**Supplementary Note: Sequential side-chain swaps in a 94-residue minibinder against an ATP synthase F1 delta/epsilon subunit domain**

Target, the N-terminal domain of an ATP synthase F1 complex delta/epsilon subunit from Candidatus Beckwithbacteria: MAEDKSKLHLIIVDPDKIIYEGDALRVFAPGKIAELALLPQHTPLYSELTAGTIKVEEVSGGNQEFKIDGGVAKIQNNELHILIGF
Starting binder: SELSALALRLLRKAKEDDDPISDDALLQLMEEFTASASDEIVKRILRRVTKSFLKRREKAKKKGKSAWRRIRIFFLHALIILDDDFEEERRRRQ

Predicted complex (target, then binder):
């Protein structure tokens, strides 16, 4: 119960494959005006992404970065979906 | 919504069916999502999604059936994620 509220479930996909799926403490994504900081318990948000880097702070303690040319992000109920490569 | 329910049925069918949905049917569905969206930002994104589908359709025909199937599945997921109900929910409690 508390663990579900302390993490995001992140899925990053493009038309060819799943780029990343895992649990994250925090995700940064290149929003249209400024970098978005996406955390657990974020209010529902739908945002267009520009070229830049998605940065993922993993629950496991690791960090991942994904360079993108743009996309769309939707966060709701501690689930973060990012669609890229389209 | 009705469009999201249809997209979910088509997604399940595309994952399991030997006779996949036509690209014309998927394009029509994208146009219906775009027409029903109330926010201009959502409409702009749906138009972008539609343009990308048309481009990817051309490439996927060259690559073969499994690439084409993945393209349709991706774009069905995109429509479900871009459902207009999300935007109304965001606006309501601000």
């Amino acid at each position: 119960m508390a663990e579900d509220k302390s993490k995001l479930h992140l899925i990053i996909v493009d038309p060819d494959k799943i780029i990343y799926e895992g649990d994250a403490l925090r995700v940064f994504a290149p929003g249209k005006i400024a970098e978005l900081a996406l955390l657990p318990q974020h209010t529902p948000l739908y945002s267009e992404l520009t070229a830049g880097t998605i940065k993922v702070e993993e629950v496991s303690g690791g960090n991942q970065e994904f360079k993108i040319d743009g996309g769309v992000a939707k966060i709701q109920n501690n689930e973060l979906h990012i669609l890229i490569g389209f | 919504s009705e469009l999201s329910a249809l997209a979910l049925r088509l997604l399940r069918k595309a994952k399991e069916d030997d006779d996949p949905i036509s690209d014309d049917a998927l394009l029509q569905l994208m146009e219906e999502f775009t027409a029903s969206a109330s926010d201009e930002i959502v409409k702009r994104i749906l138009r972008r999604v539609t343009k990308s589908f048309l481009k990817r359709r051309e490439k996927a025909k060259k690559k073969g059936k499994s690439a084409w199937r993945r393209i349709r599945i991706f774009f069905l997921h995109a429509l479900i994620i871009l459902d207009d109900d999300f935007e109304e929910e965001r606006r309501r409690r601000q």

The target belongs to ATP synthase, the rotary enzyme that makes ATP. All structures and binding outcomes described here were computed by a model; none was measured in the laboratory. Each variant was built on the best design so far, which was replaced only when a variant was predicted to bind better.

The target site combined a greasy surface (V13, P15, L83, F86) with charged residues around it (D14, D16, K17, E21, E48, K74). In the starting complex, binder helix 3 placed V49 and S52 against target F86, R56 against P15, and R44 and R48 in salt bridges with E48. On helix 4, F74 lay across V13, D14, P15, L83 and F86, I71 met P15, and I81 covered K74, H81 and L83. Helix 5 contributed F86 and E89 near Y46 and Q76. Because both chains have an F86, the owner is stated wherever it could be unclear.

Variant 1. The swap was F86→Q on binder helix 5, where the phenylalanine had rested on target P44, L45, Y46, K74 and Q76. Once F86→Q was introduced, the predicted interaction between binder and target persisted about unaltered, and the starting design was kept. Q86 made no steady contact with the target, so the aromatic ring it replaced probably contributed little to predicted binding.

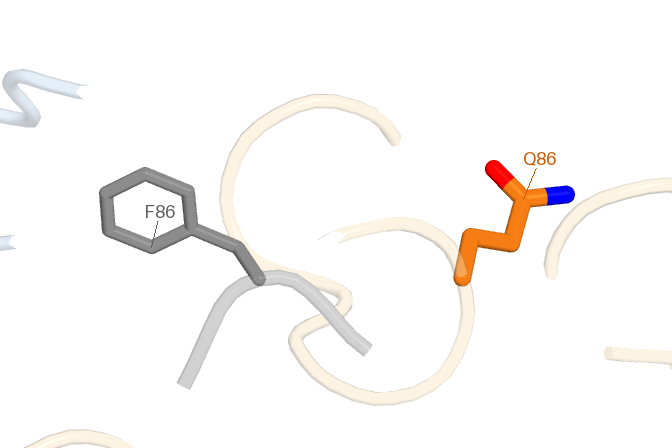
Close-up of F86→Q, with the old side chain in gray and the new one in orange; no target residue, which would be blue, is close enough to be drawn. Each close-up shows one of several predicted models, with close polar atoms joined by dashes; only those that persist from model to model count as bonds in the text.

Variant 2. The swap was F74→W on helix 4, at the residue that covered target V13, D14, P15, L83 and F86. Next to the running best, the F74→W variant was predicted to bind the target better, and W74 was carried forward. The tryptophan kept all five contacts, and its side chain added a hydrogen bond to the backbone of I84. Its larger aromatic surface, with a polar group able to make that bond, probably suited this mostly greasy patch.

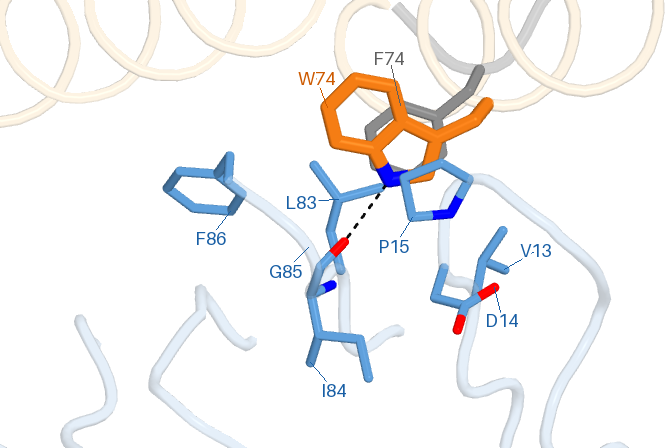
Close-up of F74→W with target residues V13, D14, P15, L83, I84, G85 and F86.

Variant 3. The swap was W74→V, at the tryptophan just described. Against the target, the W74→V form was predicted to perform worse than the running best, so W74 stayed. V74 reached only P15 and D16, and nearby S52 and R70 lost their hydrogen bonds to the target backbone. Valine is hydrophobic but probably too small to cover the patch.

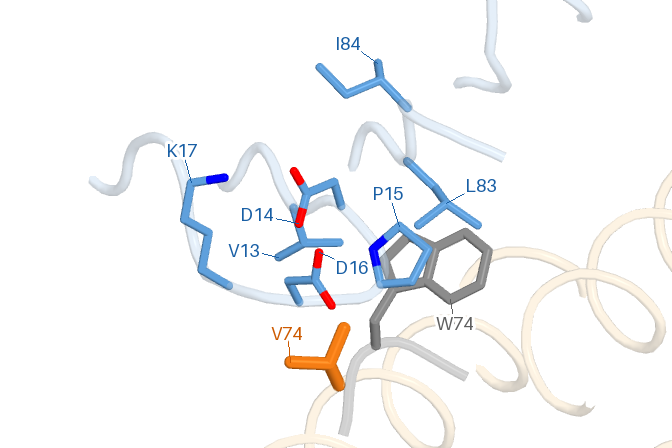
Close-up of W74→V with target residues V13, D14, P15, D16, K17, L83 and I84.

Variant 4. The swap was I71→L on helix 4, where isoleucine sat against target P15. The modeled complex suggested that I71→L, versus the running best, tightened binding to the target, and L71 joined W74 in the best design so far. Leucine met the same proline, so the contacts do not explain the gain; a slightly better fit of the differently branched side chain is one possibility.

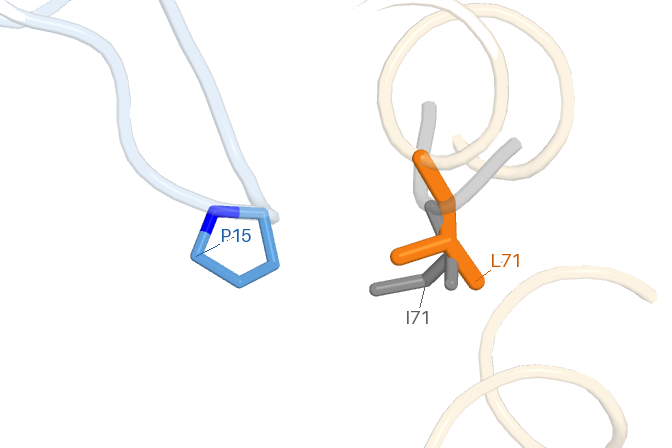
Close-up of I71→L with target residue P15.

Variant 5. Four swaps were made together: V49→M/W74→Y/I81→Q/F86→Y. V49 had touched target F86; W74 had covered the central patch and bonded to I84; I81 had lain on K74, H81 and L83; and binder F86 had met L45, Y46 and K74. Once the four were introduced, the predicted interaction weakened greatly, and none was kept. M49 still touched F86, and Y74 kept its bond to I84 but lost contact with F86. Q81 bonded to H81 but left L83, and Y86 held no steady contact. Lost greasy contact is a likely factor, though the swaps cannot be separated.

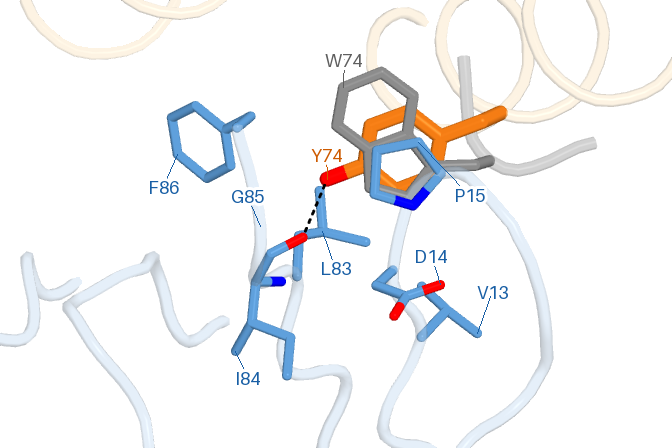
Close-up of W74→Y with target residues V13, D14, P15, L83, I84, G85 and F86.

Variant 6. The swap was V42→K on helix 3, where valine made only slight contact with target Y46. Next to the running best, the V42→K variant was predicted to bind the target about equally well, and V42 was retained. K42 lay more fully against Y46, while E89 lost its contact with P44. The extra contact at Y46 apparently brought no net benefit.

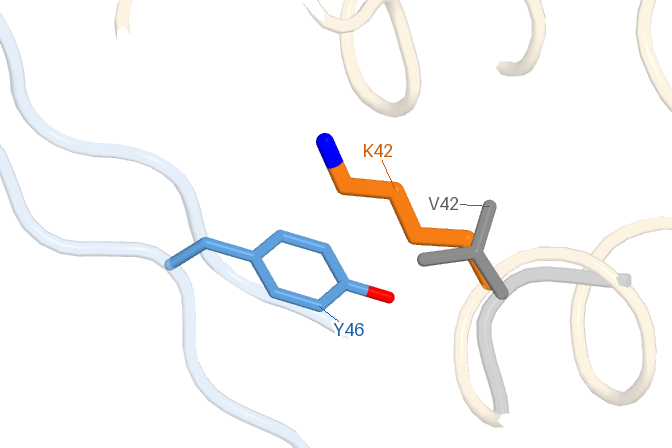
Close-up of V42→K with target residue Y46.

Variant 7. The swap was I81→M near the end of helix 4, where isoleucine covered target K74, H81 and L83. Against the target, the I81→M form was predicted to perform worse than the running best, and I81 stayed. M81 touched those three residues and also V72 and A73, so its own contacts do not explain the loss. The more flexible methionine may simply have been harder to hold in place.

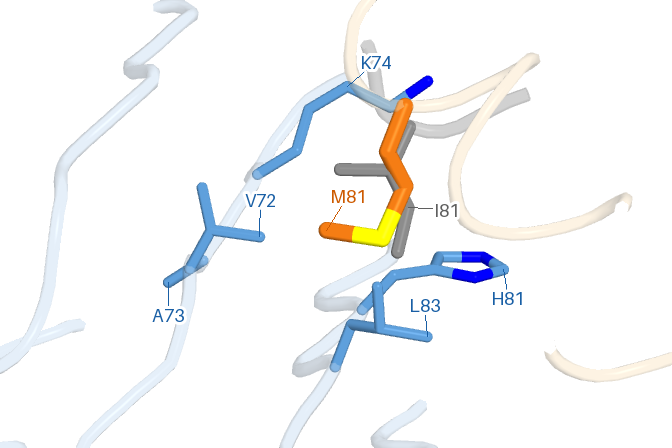
Close-up of I81→M with target residues V72, A73, K74, H81 and L83.

Variant 8. The swap was W74→K, again at the tryptophan over V13, D14, P15, L83 and F86. The modeled complex suggested that W74→K, versus the running best, greatly loosened binding to the target, and W74 stayed. The model found no dependable placement for this variant, so its contacts cannot be read. A charged side chain in place of a large aromatic one was probably a poor match for the greasy patch.

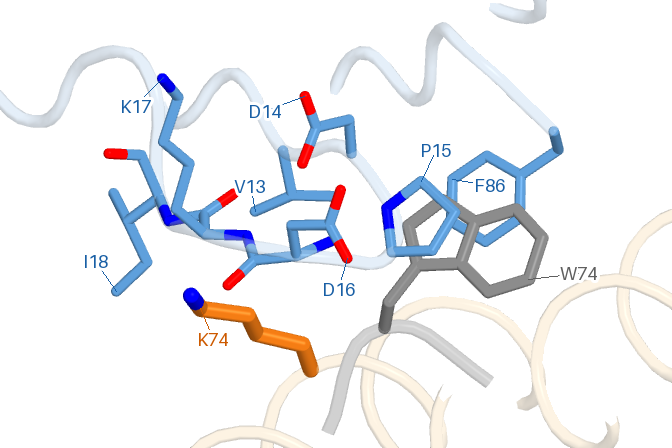
Close-up of W74→K with target residues V13, D14, P15, D16, K17, I18 and F86.

Variant 9. The swap was F86→V on helix 5, where phenylalanine touched target L45, Y46 and K74. Once F86→V was introduced, the predicted interaction persisted about unaltered, and F86 was retained. V86 met P44, L45 and K74, and D85 gained a salt bridge with K74. As with glutamine earlier, losing the ring cost little, which suggests that this position is not demanding.

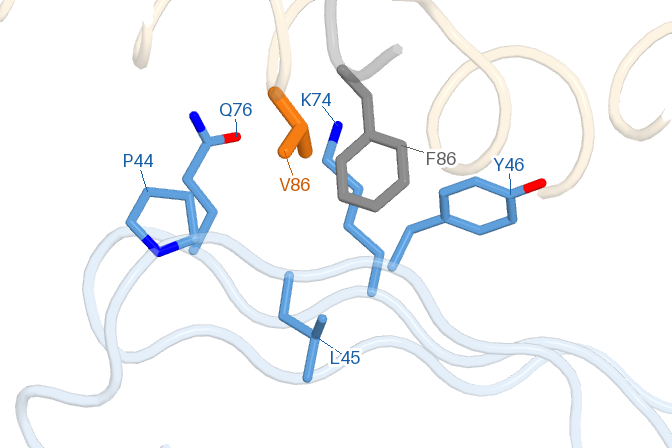
Close-up of F86→V with target residues P44, L45, Y46, K74 and Q76.

Variant 10. Four swaps were made together: R44→Q/A78→V/F86→Y/R93→M. R44 had a salt bridge with target E48 but also lay near the like-charged K32; A78 touched L83; binder F86 met L45, Y46 and K74; and R93 scarcely reached T43 and P44. Next to the running best, this variant was predicted to bind the target far worse, and it was dropped. No reliable pose emerged. Loss of the R44 charge may have contributed, but the swaps were not isolated.

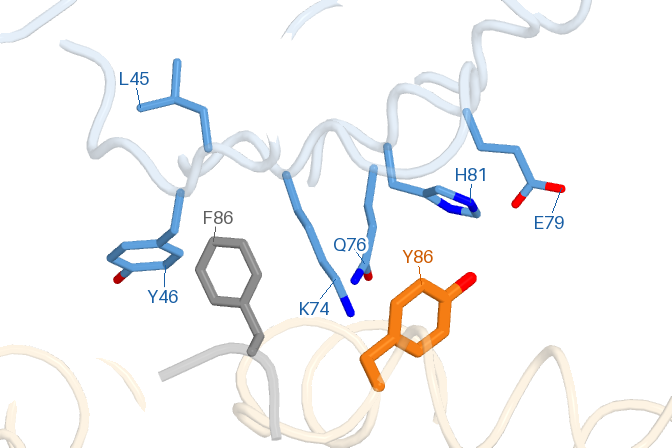
Close-up of F86→Y, with the variant laid onto the earlier design's pose, and target residues L45, Y46, K74, Q76, E79 and H81.

Variant 11. Four swaps were made together: V49→I/R70→N/W74→S/I81→E. V49 had touched target F86; R70 had met D16 and K17, with a hydrogen bond to the D16 backbone; W74 had covered the central patch; and I81 had lain on K74, H81 and L83. Against the target, this form was predicted to perform far worse than the running best, and it was dropped. The model again gave no trustworthy pose. Replacing two large hydrophobic residues with small or charged ones probably hurt, although no single swap can be blamed.

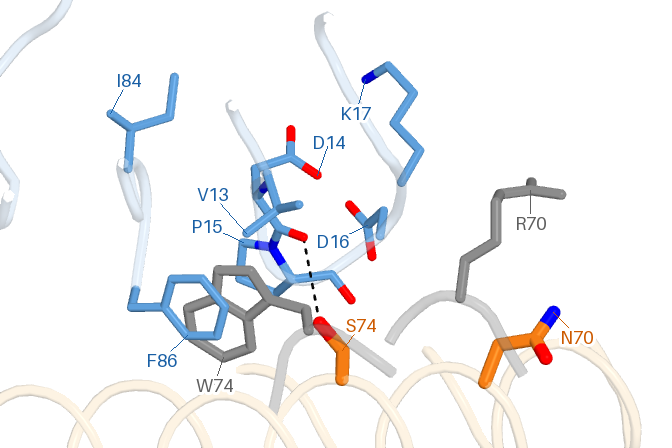
Close-up of W74→S and R70→N with target residues V13, D14, P15, D16, K17, I84 and F86.

Variant 12. Four swaps were made together: D24→E/R56→K/R70→T/H77→T. D24 had no steady contact; R56 lay on target P15; R70 met D16 and K17; and H77 touched V13. The modeled complex suggested that this combination, versus the running best, tightened binding to the target, and all four swaps were carried forward. K56 kept P15 and gained a salt bridge with D16, T70 touched only K17, and T77 reached V13, H81 and L83. E24 still had no steady contact. Removing the positive R70 from beside the positive K17 may have helped, but credit cannot be divided among the four.

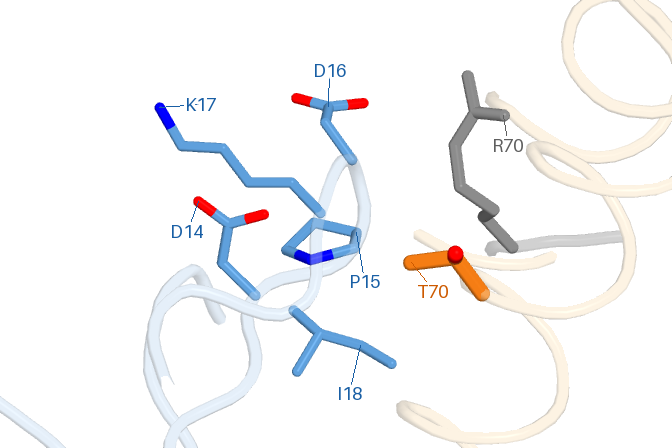
Close-up of R70→T with target residues D14, P15, D16, K17 and I18.

Variant 13. The swap was V42→K, repeated in the new background, where V42 had no steady contact. Once V42→K was introduced, the predicted interaction again persisted about unaltered, and V42 was retained. K42 lay against target Y46, while D83 lost its salt bridge with K74. These changes may have offset each other.

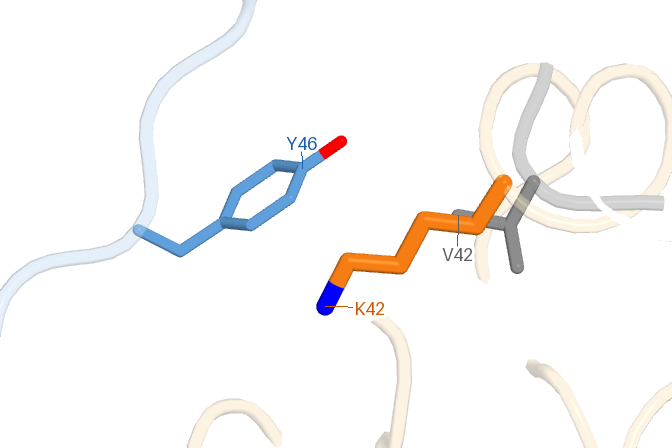
Close-up of V42→K with target residue Y46.

Variant 14. Four swaps were made together: K15→W/K56→T/A78→R/L82→V. K15 had a salt bridge with target E21; K56 touched P15 and paired with D16; A78 met L83; and L82 met V72. Next to the running best, this variant was predicted to bind the target far worse, and it was dropped. No dependable pose was obtained. Two positive charges that faced acidic residues were gone, a plausible but unisolated cause.

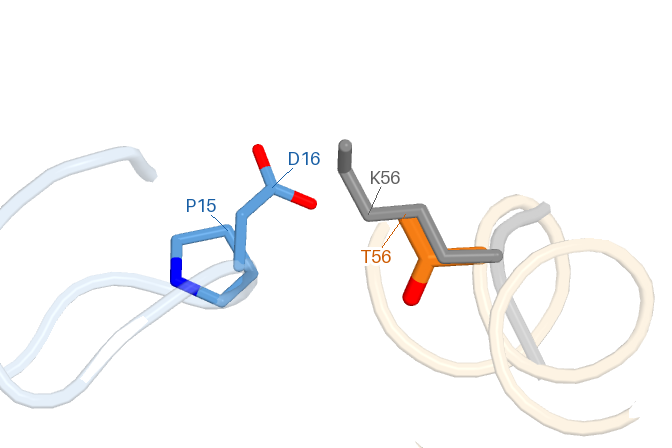
Close-up of K56→T, with the variant laid onto the earlier design's pose, and target residues P15 and D16.

Variant 15. Four swaps were made together: S4→Y/W74→K/I81→Y/D85→I. S4 had no steady contact; W74 held the central patch; I81 covered V72, K74, H81, I82 and L83; and D85 touched Y46. Against the target, this form was predicted to perform far worse than the running best, and it was dropped. The binder settled in a different pose, with K74 on P15 and G85, Y81 on V13 and L83, and I85 on target K74. The loss of W74's broad greasy contact probably mattered, as the single lysine swap there had also been costly.

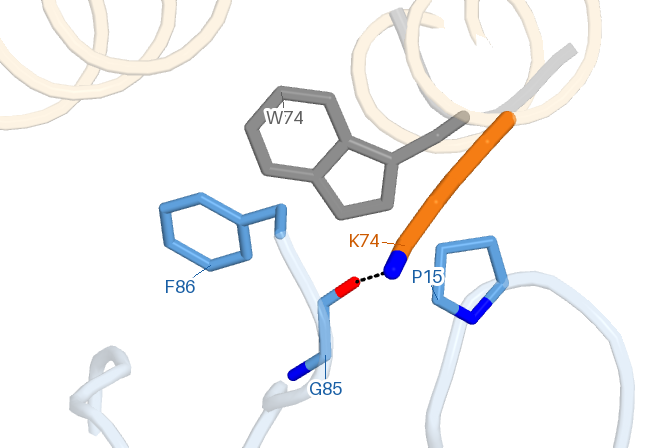
Close-up of W74→K, with the old binder laid onto the new pose, and target residues P15, G85 and F86.

Variant 16. The swap was L71→F on helix 4, where leucine sat against target P15. The modeled complex suggested that L71→F, versus the running best, loosened binding to the target, and L71 stayed. F71 still touched P15, but K56 exchanged its salt bridge with D16 for a hydrogen bond to the G85 backbone. The bulkier ring may have disturbed its surroundings.

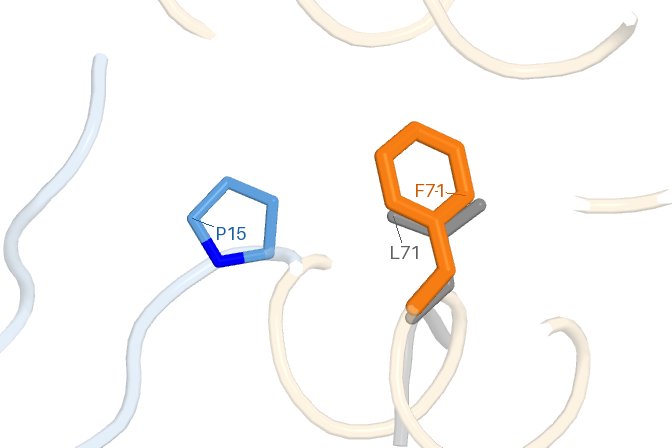
Close-up of L71→F with target residue P15.

Variant 17. Four swaps were made together: R48→Y/V49→G/D83→H/F86→I. R48 lay on target F86 and bonded to its backbone; V49 also touched that residue; D83 had a salt bridge with K74; and binder F86 met Y46, S47 and V72. Once the four were introduced, the predicted interaction weakened greatly, and none was kept. Y48 touched P15 and F86, but G49, H83 and I86 had no steady contact. Glycine, lacking a side chain, could not replace valine's contact, though its share of the loss is unknown.

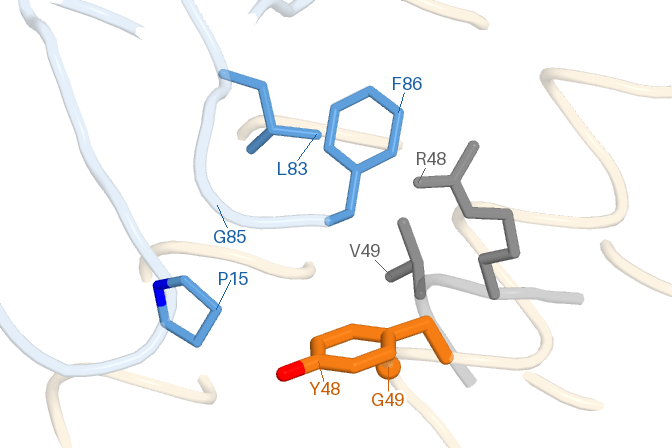
Close-up of R48→Y and V49→G with target residues P15, L83, G85 and F86.

Final design, the form adopted at variant 12: SELSALALRLLRKAKEDDDPISDEALLQLMEEFTASASDEIVKRILRRVTKSFLKKREKAKKKGKSAWRTLRIWFLTALIILDDDFEEERRRRQ

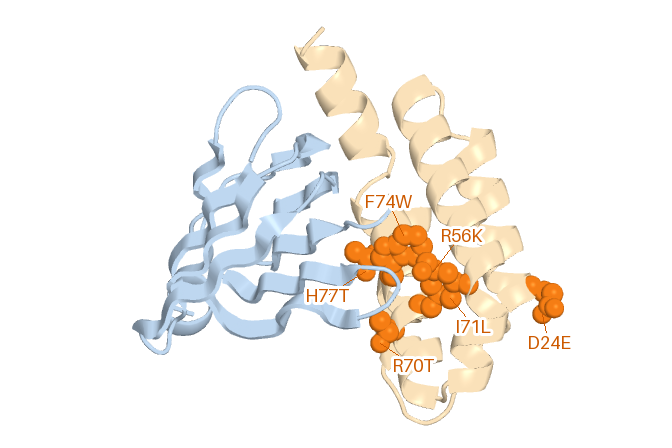
The whole final complex, with the target in pale blue, the binder in pale orange and the side chains that differ from the start as orange spheres.

This design carried F74→W, I71→L and D24→E/R56→K/R70→T/H77→T, and was predicted to bind far better than the starting binder.

For this target, the predictions favored a large aromatic residue at binder position 74, in the center of the interface. Tryptophan outperformed phenylalanine and valine there, and lysine was strongly disfavored; tyrosine and serine appeared only in poor combinations. At 71, against P15, leucine was favored over isoleucine and phenylalanine, so both shape and size seemed to matter. At 81, isoleucine was favored over methionine, while glutamine, glutamate and tyrosine were tried only in failed groups. Valine at 49 supplied a contact with target F86, but its alternatives were never tested alone.

Around this greasy center, charge matching looked useful: K56 faced D16, K15 faced E21, R90 faced E48 and D83 faced K74. The support is indirect, because these charges were changed only in groups. The benefit of threonine at 70 and 77 is likewise shared with their companion swaps. Positions 42 and 86 were tolerant in single swaps and offered little to gain. The predictions therefore favor keeping W74, L71 and I81, avoiding small or charged residues at 74, and changing the surrounding charges one at a time.